Interviewer: The target is a winged helix-turn-helix transcriptional regulator from an Acidimicrobiia bacterium.

Target sequence: MDLVAVFPPHARPGVTDALLESGFRPVPVTSAEDVVDSQPGEGWALLLLDLMDDAPKALEIGDEVARLTGIPVLAICQDSQMDAIVEADFLTDFLIDDGPNRELEVRLHRIAGSDDGAPGVEIISHKDLVLNLGTYQGAIGGVPVDLTFMEYELLRFFVTNPGRVWSREQILSKVWGYDYYGGSRTVDVHVRRLRVKLGEERASWISTVRSVGYRFS

Starting minibinder: SAIKKLKKTFKKLLKAAEDMKDEKSIEKLIKEFKKLLIKAIDDNDEEIDEELEIFDKALFYLLQMINVKDSEKKKILKKIEKVAEKGFNQ

The predicted pose of the binder on its target:
Amino acid sequence: MDLVAVFPPHARPGVTDALLESGFRPVPVTSAEDVVDSQPGEGWALLLLDLMDDAPKALEIGDEVARLTGIPVLAICQDSQMDAIVEADFLTDFLIDDGPNRELEVRLHRIAGSDDGAPGVEIISHKDLVLNLGTYQGAIGGVPVDLTFMEYELLRFFVTNPGRVWSREQILSKVWGYDYYGGSRTVDVHVRRLRVKLGEERASWISTVRSVGYRFS
Amino acid sequence: SAIKKLKKTFKKLLKAAEDMKDEKSIEKLIKEFKKLLIKAIDDNDEEIDEELEIFDKALFYLLQMINVKDSEKKKILKKIEKVAEKGFNQ
Repeated sequence: MDLVAVFPPHARPGVTDALLESGFRPVPVTSAEDVVDSQPGEGWALLLLDLMDDAPKALEIGDEVARLTGIPVLAICQDSQMDAIVEADFLTDFLIDDGPNRELEVRLHRIAGSDDGAPGVEIISHKDLVLNLGTYQGAIGGVPVDLTFMEYELLRFFVTNPGRVWSREQILSKVWGYDYYGGSRTVDVHVRRLRVKLGEERASWISTVRSVGYRFS
Repeated sequence: SAIKKLKKTFKKLLKAAEDMKDEKSIEKLIKEFKKLLIKAIDDNDEEIDEELEIFDKALFYLLQMINVKDSEKKKILKKIEKVAEKGFNQ
């Protein structure tokens, strides 16, 4: 599920951009009836409430939607609105608005990706590296990194399996999905290319363990 | 040869993306691509590594563009085909 109902329907551009960059599709709604009657065949991932404009109305809609449908409700608020948040026990979660940021992306994926049984769009990170698994995009220090498909898959494997030493055969099996006696040059070629693209300061994240394989840290 | 089969599999991926085929069909073709990439690297000298990288990059662009508007898909797929043609003609 990647559809997110958004209230108010004139969501701020920063919110819309963050949803799109996180792999979600915002659908503006005007009422609780709108959420119920417009429910997509795949269902709603969640309802996002932006409390910057009419917080009482937004919270009323959120309460009604949660009660009628049980879909998760996430609120974006200001610090001055904490008393209202305390009373809004229907909320699945909330965050303080600092503009587009990684906290919104993390909370969106925690809510939407937890129970649908399919791999949802998810963000993984290591130091200043960020990978968006739904869009196949990555950045280091906020700068997009130009990877090939297999370089991306190898990097994803390392980021999700830190600390452990993996043999070339294990890496080939896990990343290429093929139990093959040969193929060590395939792994070495892609590690070399990946180190180059990580750059000099970050190439050491992938350590060669002599006669054994590779480790990510 | 594994390179020939890899190029054929990439063409199937392009057509599947153009036809908006289901995710399982695309996943199956990606698995085939991965397998053929291993064999191509194993069966050949380093000289083909650049050619193989071209198709690997073109595949990545194709997957990144999966969410663009339908009106723009053909234009972008034509660009991807142009990149792959460079490697195909080597």

Designer: Every structure and outcome here is a computed prediction, not a laboratory measurement.

Interviewer: The first variant changes the binder's glutamate 72 to lysine and isoleucine 76 to phenylalanine. Neither old residue steadily touches the target. What happens?

Designer: It is predicted to bind more tightly and becomes the parent. Lys72 grazes the target's Asp115, while Phe76 finds no steady partner. Opposite charges may help, but such sparse contacts explain little.

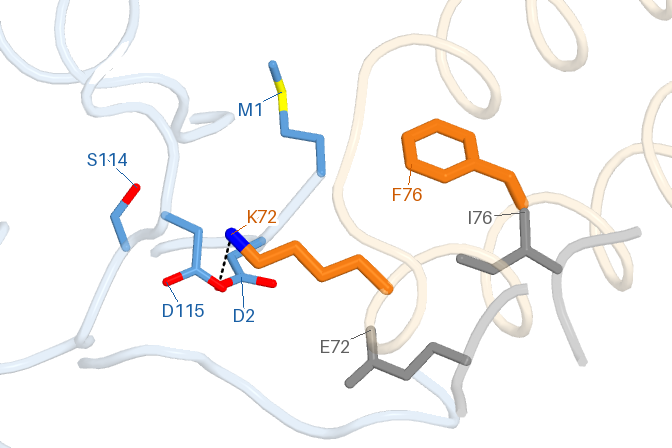
Glutamate 72 to lysine and isoleucine 76 to phenylalanine, with target Ser114 and Asp115; old side chains are gray, new ones orange and target residues blue. These views use one predicted model apiece and draw its polar contacts as dashes; the text counts only contacts that most of the models share.

Interviewer: Next come lysine 34 to aspartate, leucine 37 to glutamine, glutamate 53 to aspartate and lysine 74 to glutamine. Lys34 rests on target Phe149, Met150 and Trp176, and Leu37 brushes that region. Glu53 forms salt bridges with target Arg193 and Lys197; Lys74 is free.

Designer: The modelled interaction gets much weaker, so the parent stays. No reliable pose emerges. Aspartate and glutamine probably suit that greasy patch poorly, and the shorter acid at 53 may fall short of its partners.

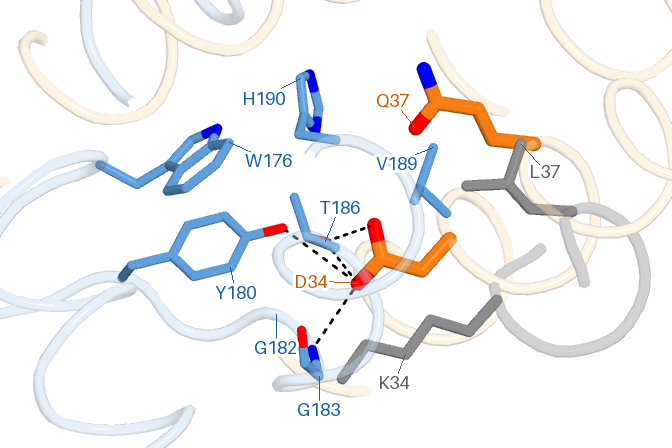
Lysine 34 to aspartate and leucine 37 to glutamine, with target Trp176, Thr186 and His190.

Interviewer: What about lysine 35 to proline and aspartate 49 to glutamate? Lys35 lies against target Tyr178, and Asp49 pairs with target Arg185.

Designer: The predicted effect is negative, and both are dropped. Pro35 still meets Tyr178, and Glu49 adds a salt bridge to target Arg192. However, binder Ile38 leaves target Leu172 and Tyr180 for other neighbours. Proline may distort the second helix, though neither substitution is tested alone.

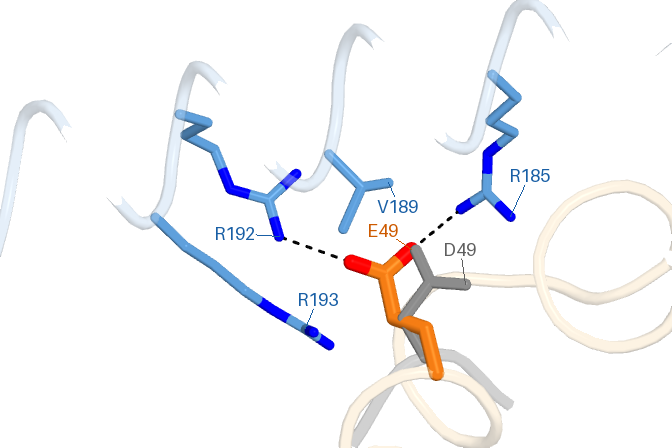
Aspartate 49 to glutamate, with target Arg185, Arg192 and Arg193.

Interviewer: Now isoleucine 30 to valine, glutamate 53 to tyrosine, lysine 57 to arginine and leucine 59 to lysine. Ile30 and Leu59 contact target Phe149, Glu53 has its salt bridges, and Lys57 pairs with target Asp146.

Designer: This is predicted to diminish binding sharply, and the parent stands. The binder cannot be placed with confidence. Losing the acid at 53 and putting a charge beside the Phe149 ring are both plausible causes.

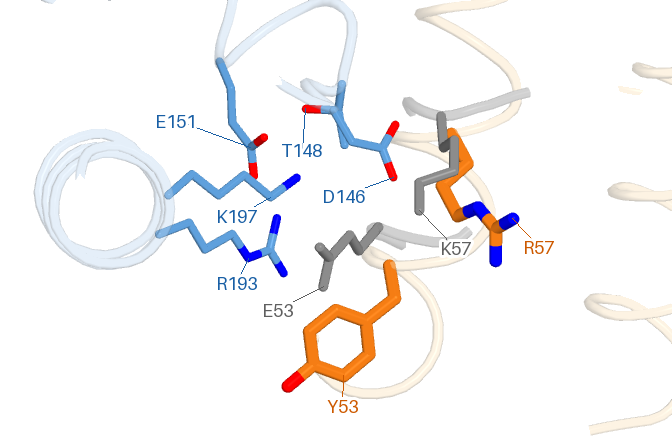
Glutamate 53 to tyrosine and lysine 57 to arginine, overlaid on the parent's pose, with target Asp146, Arg193 and Lys197.

Interviewer: And aspartate 42 to methionine with lysine 57 to glutamine? Asp42 hydrogen-bonds to the backbone of target Gly183, while Lys57 pairs with Asp146.

Designer: The modelled interaction gets stronger, making this the parent. The pose shifts, and Met42 settles against target Leu172, Trp176 and Thr186. Gln57 hydrogen-bonds to the target's Leu147 backbone and leans on Thr148. A flexible hydrophobic side chain probably suits the Trp176 patch, but either substitution could contribute.

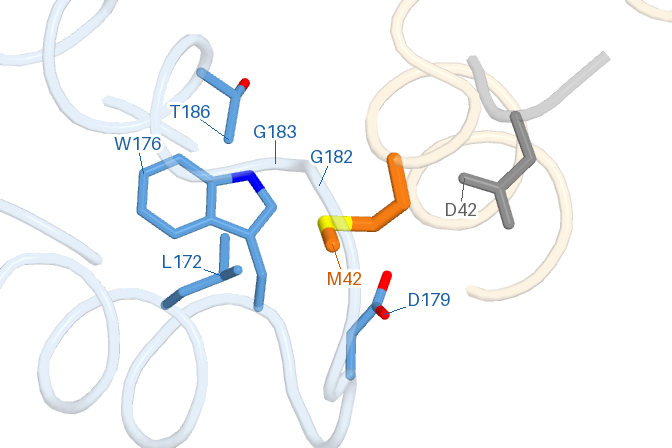
Aspartate 42 to methionine, with target Leu172, Trp176 and Thr186.

Interviewer: Consider asparagine 44 to leucine, glutamate 53 to leucine, aspartate 56 to valine and glutamine 57 to alanine. On the target, Asn44 bonds to Arg185, Glu53 to Arg193 and Gln57 to Leu147. Asp56 hydrogen-bonds to Thr148 and the backbone of Phe149 and Met150.

Designer: That variant is predicted to bind far more weakly and is discarded. Its position is uncertain. None of the new side chains can hydrogen-bond, which probably leaves polar target groups unsatisfied.

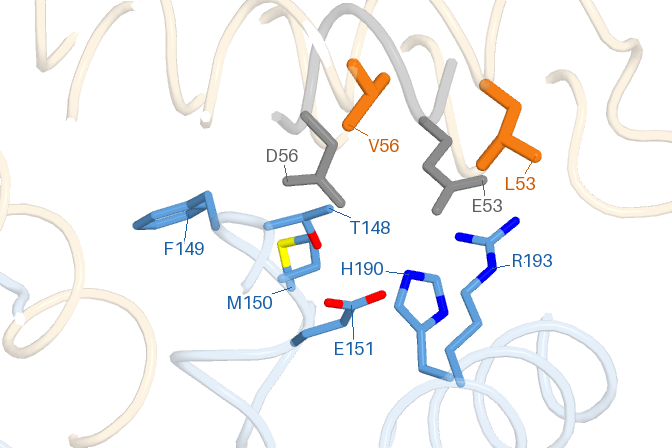
Aspartate 56 to valine and glutamate 53 to leucine, overlaid on the parent's pose, with target Thr148, Phe149, Met150 and Arg193.

Interviewer: Next are lysine 39 to proline, aspartate 49 to glutamate, phenylalanine 60 to leucine and lysine 74 to arginine. Neither lysine has a steady contact. Asp49 pairs with target Arg185, and Phe60 nestles among target Tyr136, Leu147, Thr148, Phe149 and Tyr152.

Designer: Together they are predicted to boost binding, and all enter the parent. Leu60 keeps the same neighbours, so an aromatic ring seems unnecessary. Glu49 pairs with target Arg193, Pro39 skims target Tyr178, and Arg74 stays free. Binder Ile41 also gains target Met150. Glutamate's reach may help, although it appeared in a weaker variant too.

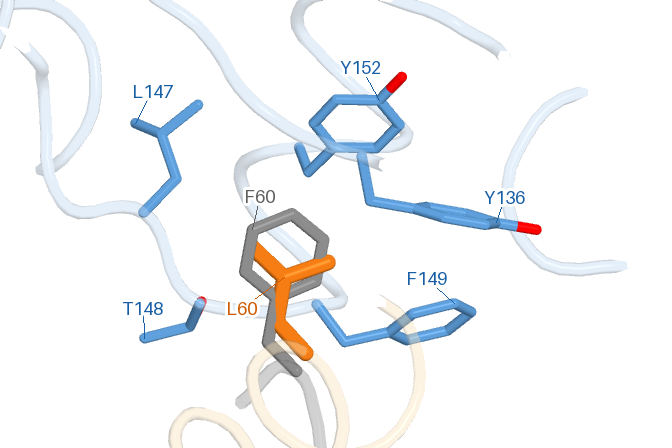
Phenylalanine 60 to leucine, with target Tyr136, Leu147, Phe149 and Tyr152.

Interviewer: How about aspartate 56 to leucine and leucine 60 to tryptophan? Asp56 bonds to the target's Thr148–Met150 stretch, and Leu60 occupies the neighbouring aromatic patch.

Designer: The predicted effect is strongly negative, leaving the parent in place. There is no dependable pose. Aspartate is well suited to accepting hydrogen bonds from backbone amides where a target helix begins, which leucine's side chain cannot do. Tryptophan may also be too bulky.

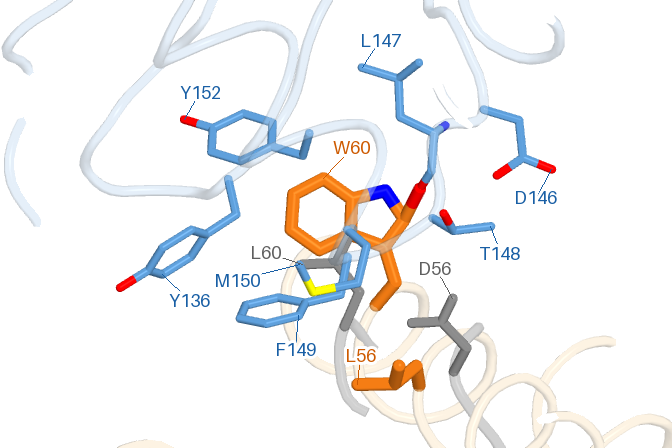
Leucine 60 to tryptophan and aspartate 56 to leucine, with target Tyr136, Thr148, Phe149 and Met150.

Interviewer: Take asparagine 44 to tyrosine, leucine 63 to tryptophan, lysine 69 to alanine and phenylalanine 76 to leucine. On the target, Asn44 grazes Arg185 and Phe76 grazes Gln137. Leu63 contacts Tyr136 and Phe149, while Lys69 touches Gly113 and bonds to the Ala112 backbone.

Designer: Predicted binding is much weaker, so none is kept. Tyr44 meets target Arg185 and Val189, and Trp63 retains the old partners, but Ala69 and Leu76 have none. The pose moves, and binder Glu46 loses its salt bridge to Arg185. Added bulk and the lost Lys69 contacts could both matter.

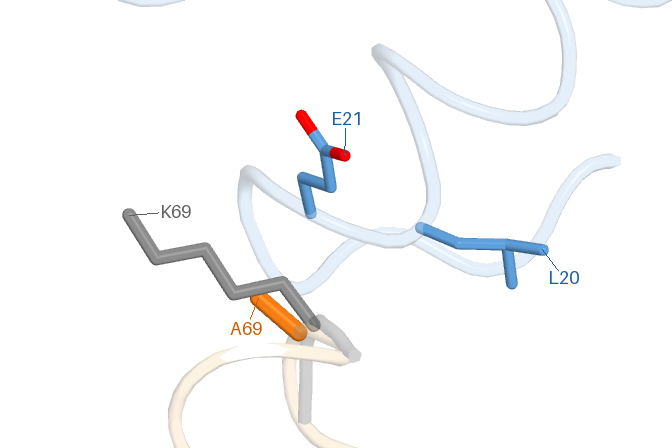
Lysine 69 to alanine, with target Leu20 and Glu21.

Interviewer: What follows from proline 39 to leucine and leucine 60 to valine? Pro39 just reaches target Tyr178, and Leu60 sits in the aromatic patch.

Designer: The modelled interaction weakens, and the parent remains. Leu39 rests on Tyr178, but Val60 loses target Tyr136, Leu147 and Tyr152. Valine seems too short to fill the space that leucine and phenylalanine both occupy.

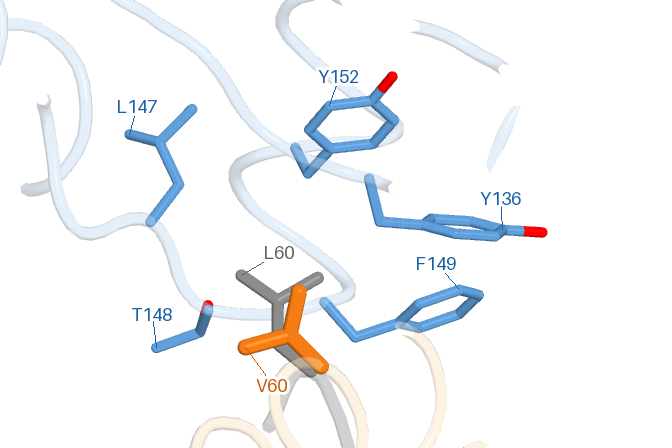
Leucine 60 to valine, with target Tyr136, Leu147, Phe149 and Tyr152.

Interviewer: Then lysine 34 to leucine and glutamate 49 to glutamine? Lys34 contacts target Phe149, and Glu49 pairs with target Arg193.

Designer: This variant is predicted to bind more weakly and is set aside. Leu34 keeps Phe149, whereas Gln49 only brushes Arg193. Losing the charge at 49, and with it the salt bridge, is a likely cost.

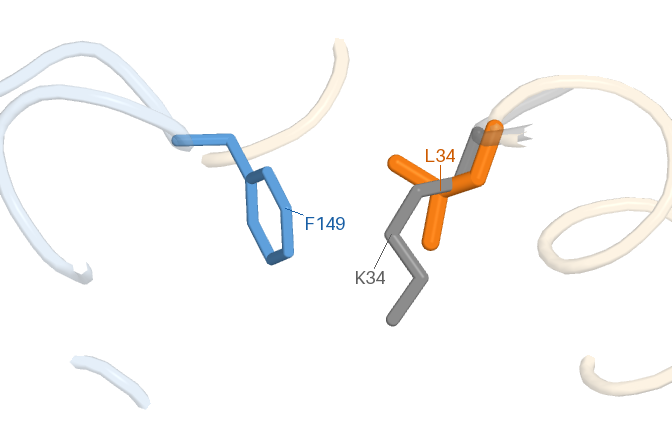
Lysine 34 to leucine, with target Phe149.

Interviewer: Suppose we change glutamate 49 to aspartate and tyrosine 61 to arginine. Glu49 pairs with Arg193, while Tyr61 lies against target Asp146 and hydrogen-bonds to it.

Designer: The pair is predicted to diminish binding greatly, so we keep the parent. Arg61 forms a salt bridge with Asp146, but Asp49 has no steady contact. The pose shifts, and binder Gln57 loses its backbone bond. Aspartate served in earlier parents, so its shorter reach may matter only in this setting; losing tyrosine could also hurt.

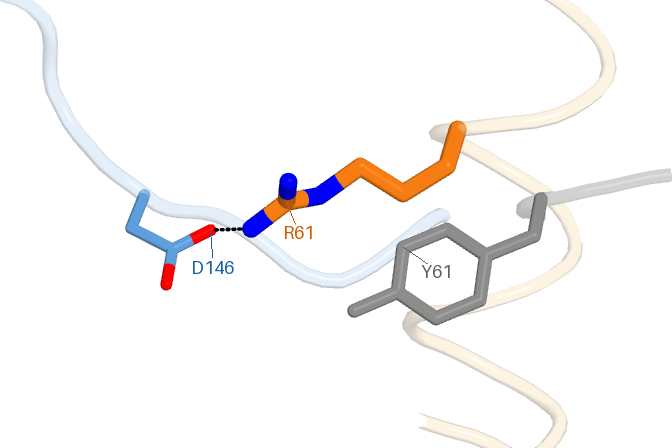
Tyrosine 61 to arginine, with target Asp146.

Interviewer: And glutamine 57 to threonine with phenylalanine 76 to leucine? Gln57 engages target Leu147 and Thr148, and Phe76 lightly touches target Gln137.

Designer: Here the predicted effect is negative, and neither carries forward. Thr57 merely skims Thr148, and Leu76 makes no steady contact. Threonine is probably too short to reach the Leu147 backbone.

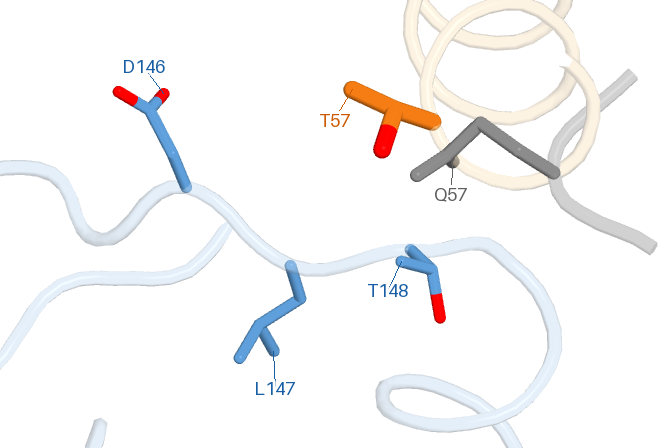
Glutamine 57 to threonine, with target Asp146, Leu147 and Thr148.

Interviewer: Now glutamate 18 to arginine, isoleucine 41 to methionine, methionine 42 to glycine and phenylalanine 76 to leucine. Glu18 is free and Phe76 nearly so. Ile41 contacts target Met150, and Met42 covers target Leu172, Trp176, Tyr178 and Thr186.

Designer: The modelled interaction gets weaker, with the parent retained. In a shifted pose, Met41 keeps Met150, and the backbones of Met41 and Gly42 hydrogen-bond to target Tyr180. Arg18 and Leu76 lack partners. Those bonds probably cannot make up for the hydrophobic contact that glycine gives up.

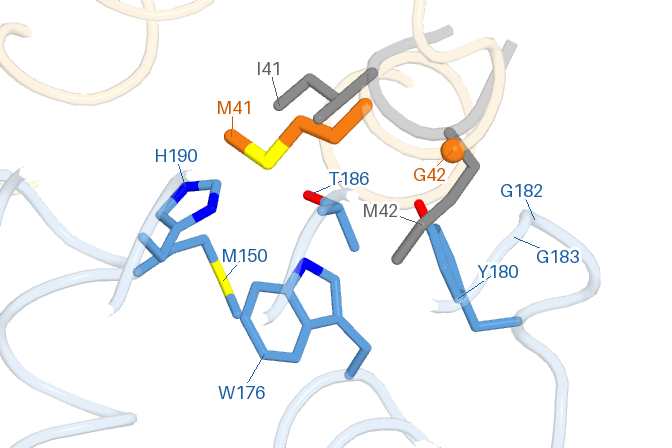
Methionine 42 to glycine and isoleucine 41 to methionine, with target Met150, Trp176, Tyr180 and Thr186.

Interviewer: What of asparagine 44 to glutamate and aspartate 56 to leucine? Asn44 grazes target Arg185, and Asp56 bonds to the target's Thr148–Met150 stretch.

Designer: It is predicted to bind far more weakly and is not adopted. No trustworthy pose appears, as in every variant replacing Asp56. That points to its hydrogen bonds, although it never changes alone.

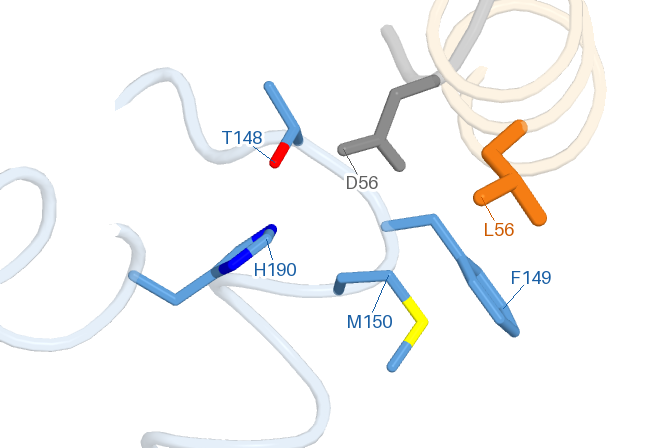
Aspartate 56 to leucine, with target Thr148, Phe149, Met150 and His190.

Interviewer: Which design is best overall?

Designer: The current parent, which has a confidently modelled interface and is predicted to bind far more tightly than the start. It carries Pro39, Met42, Glu49, Gln57, Leu60, Lys72, Arg74 and Phe76.

Final sequence: SAIKKLKKTFKKLLKAAEDMKDEKSIEKLIKEFKKLLIPAIMDNDEEIEEELEIFDQALLYLLQMINVKDSKKRKFLKKIEKVAEKGFNQ

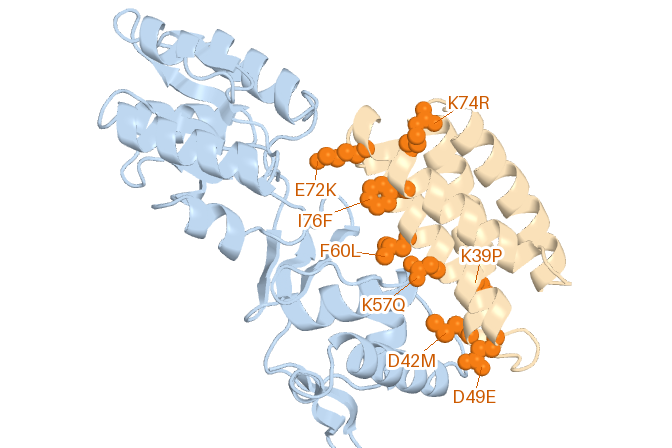
The whole final complex, with the target pale blue, the binder pale orange and side chains differing from the start as orange spheres.

Interviewer: So what does this target want from a binder?

Designer: The predictions favor an aspartate at binder position 56, bonding to the target's Thr148–Met150 stretch, with hydrophobic side chains nearby. Binder Leu59, Leu60 and Leu63 cover the target's Phe149 and Tyr136 region, Ile41 meets Met150, and Met42 covers Leu172 and Trp176.

Around that core, they favor binder glutamates at 46, 49 and 53 facing target Arg185 and Arg193. Binder Gln57 and Lys69 reach the target's backbone, and Tyr61 meets its Asp146.

Since the substitutions come in groups, individual roles remain inferences. Still, the predictions argue against hydrophobic replacements at 56, removing the acids at 49 and 53, shortening 42 or 57, valine at 60, and tryptophan at 60 or 63.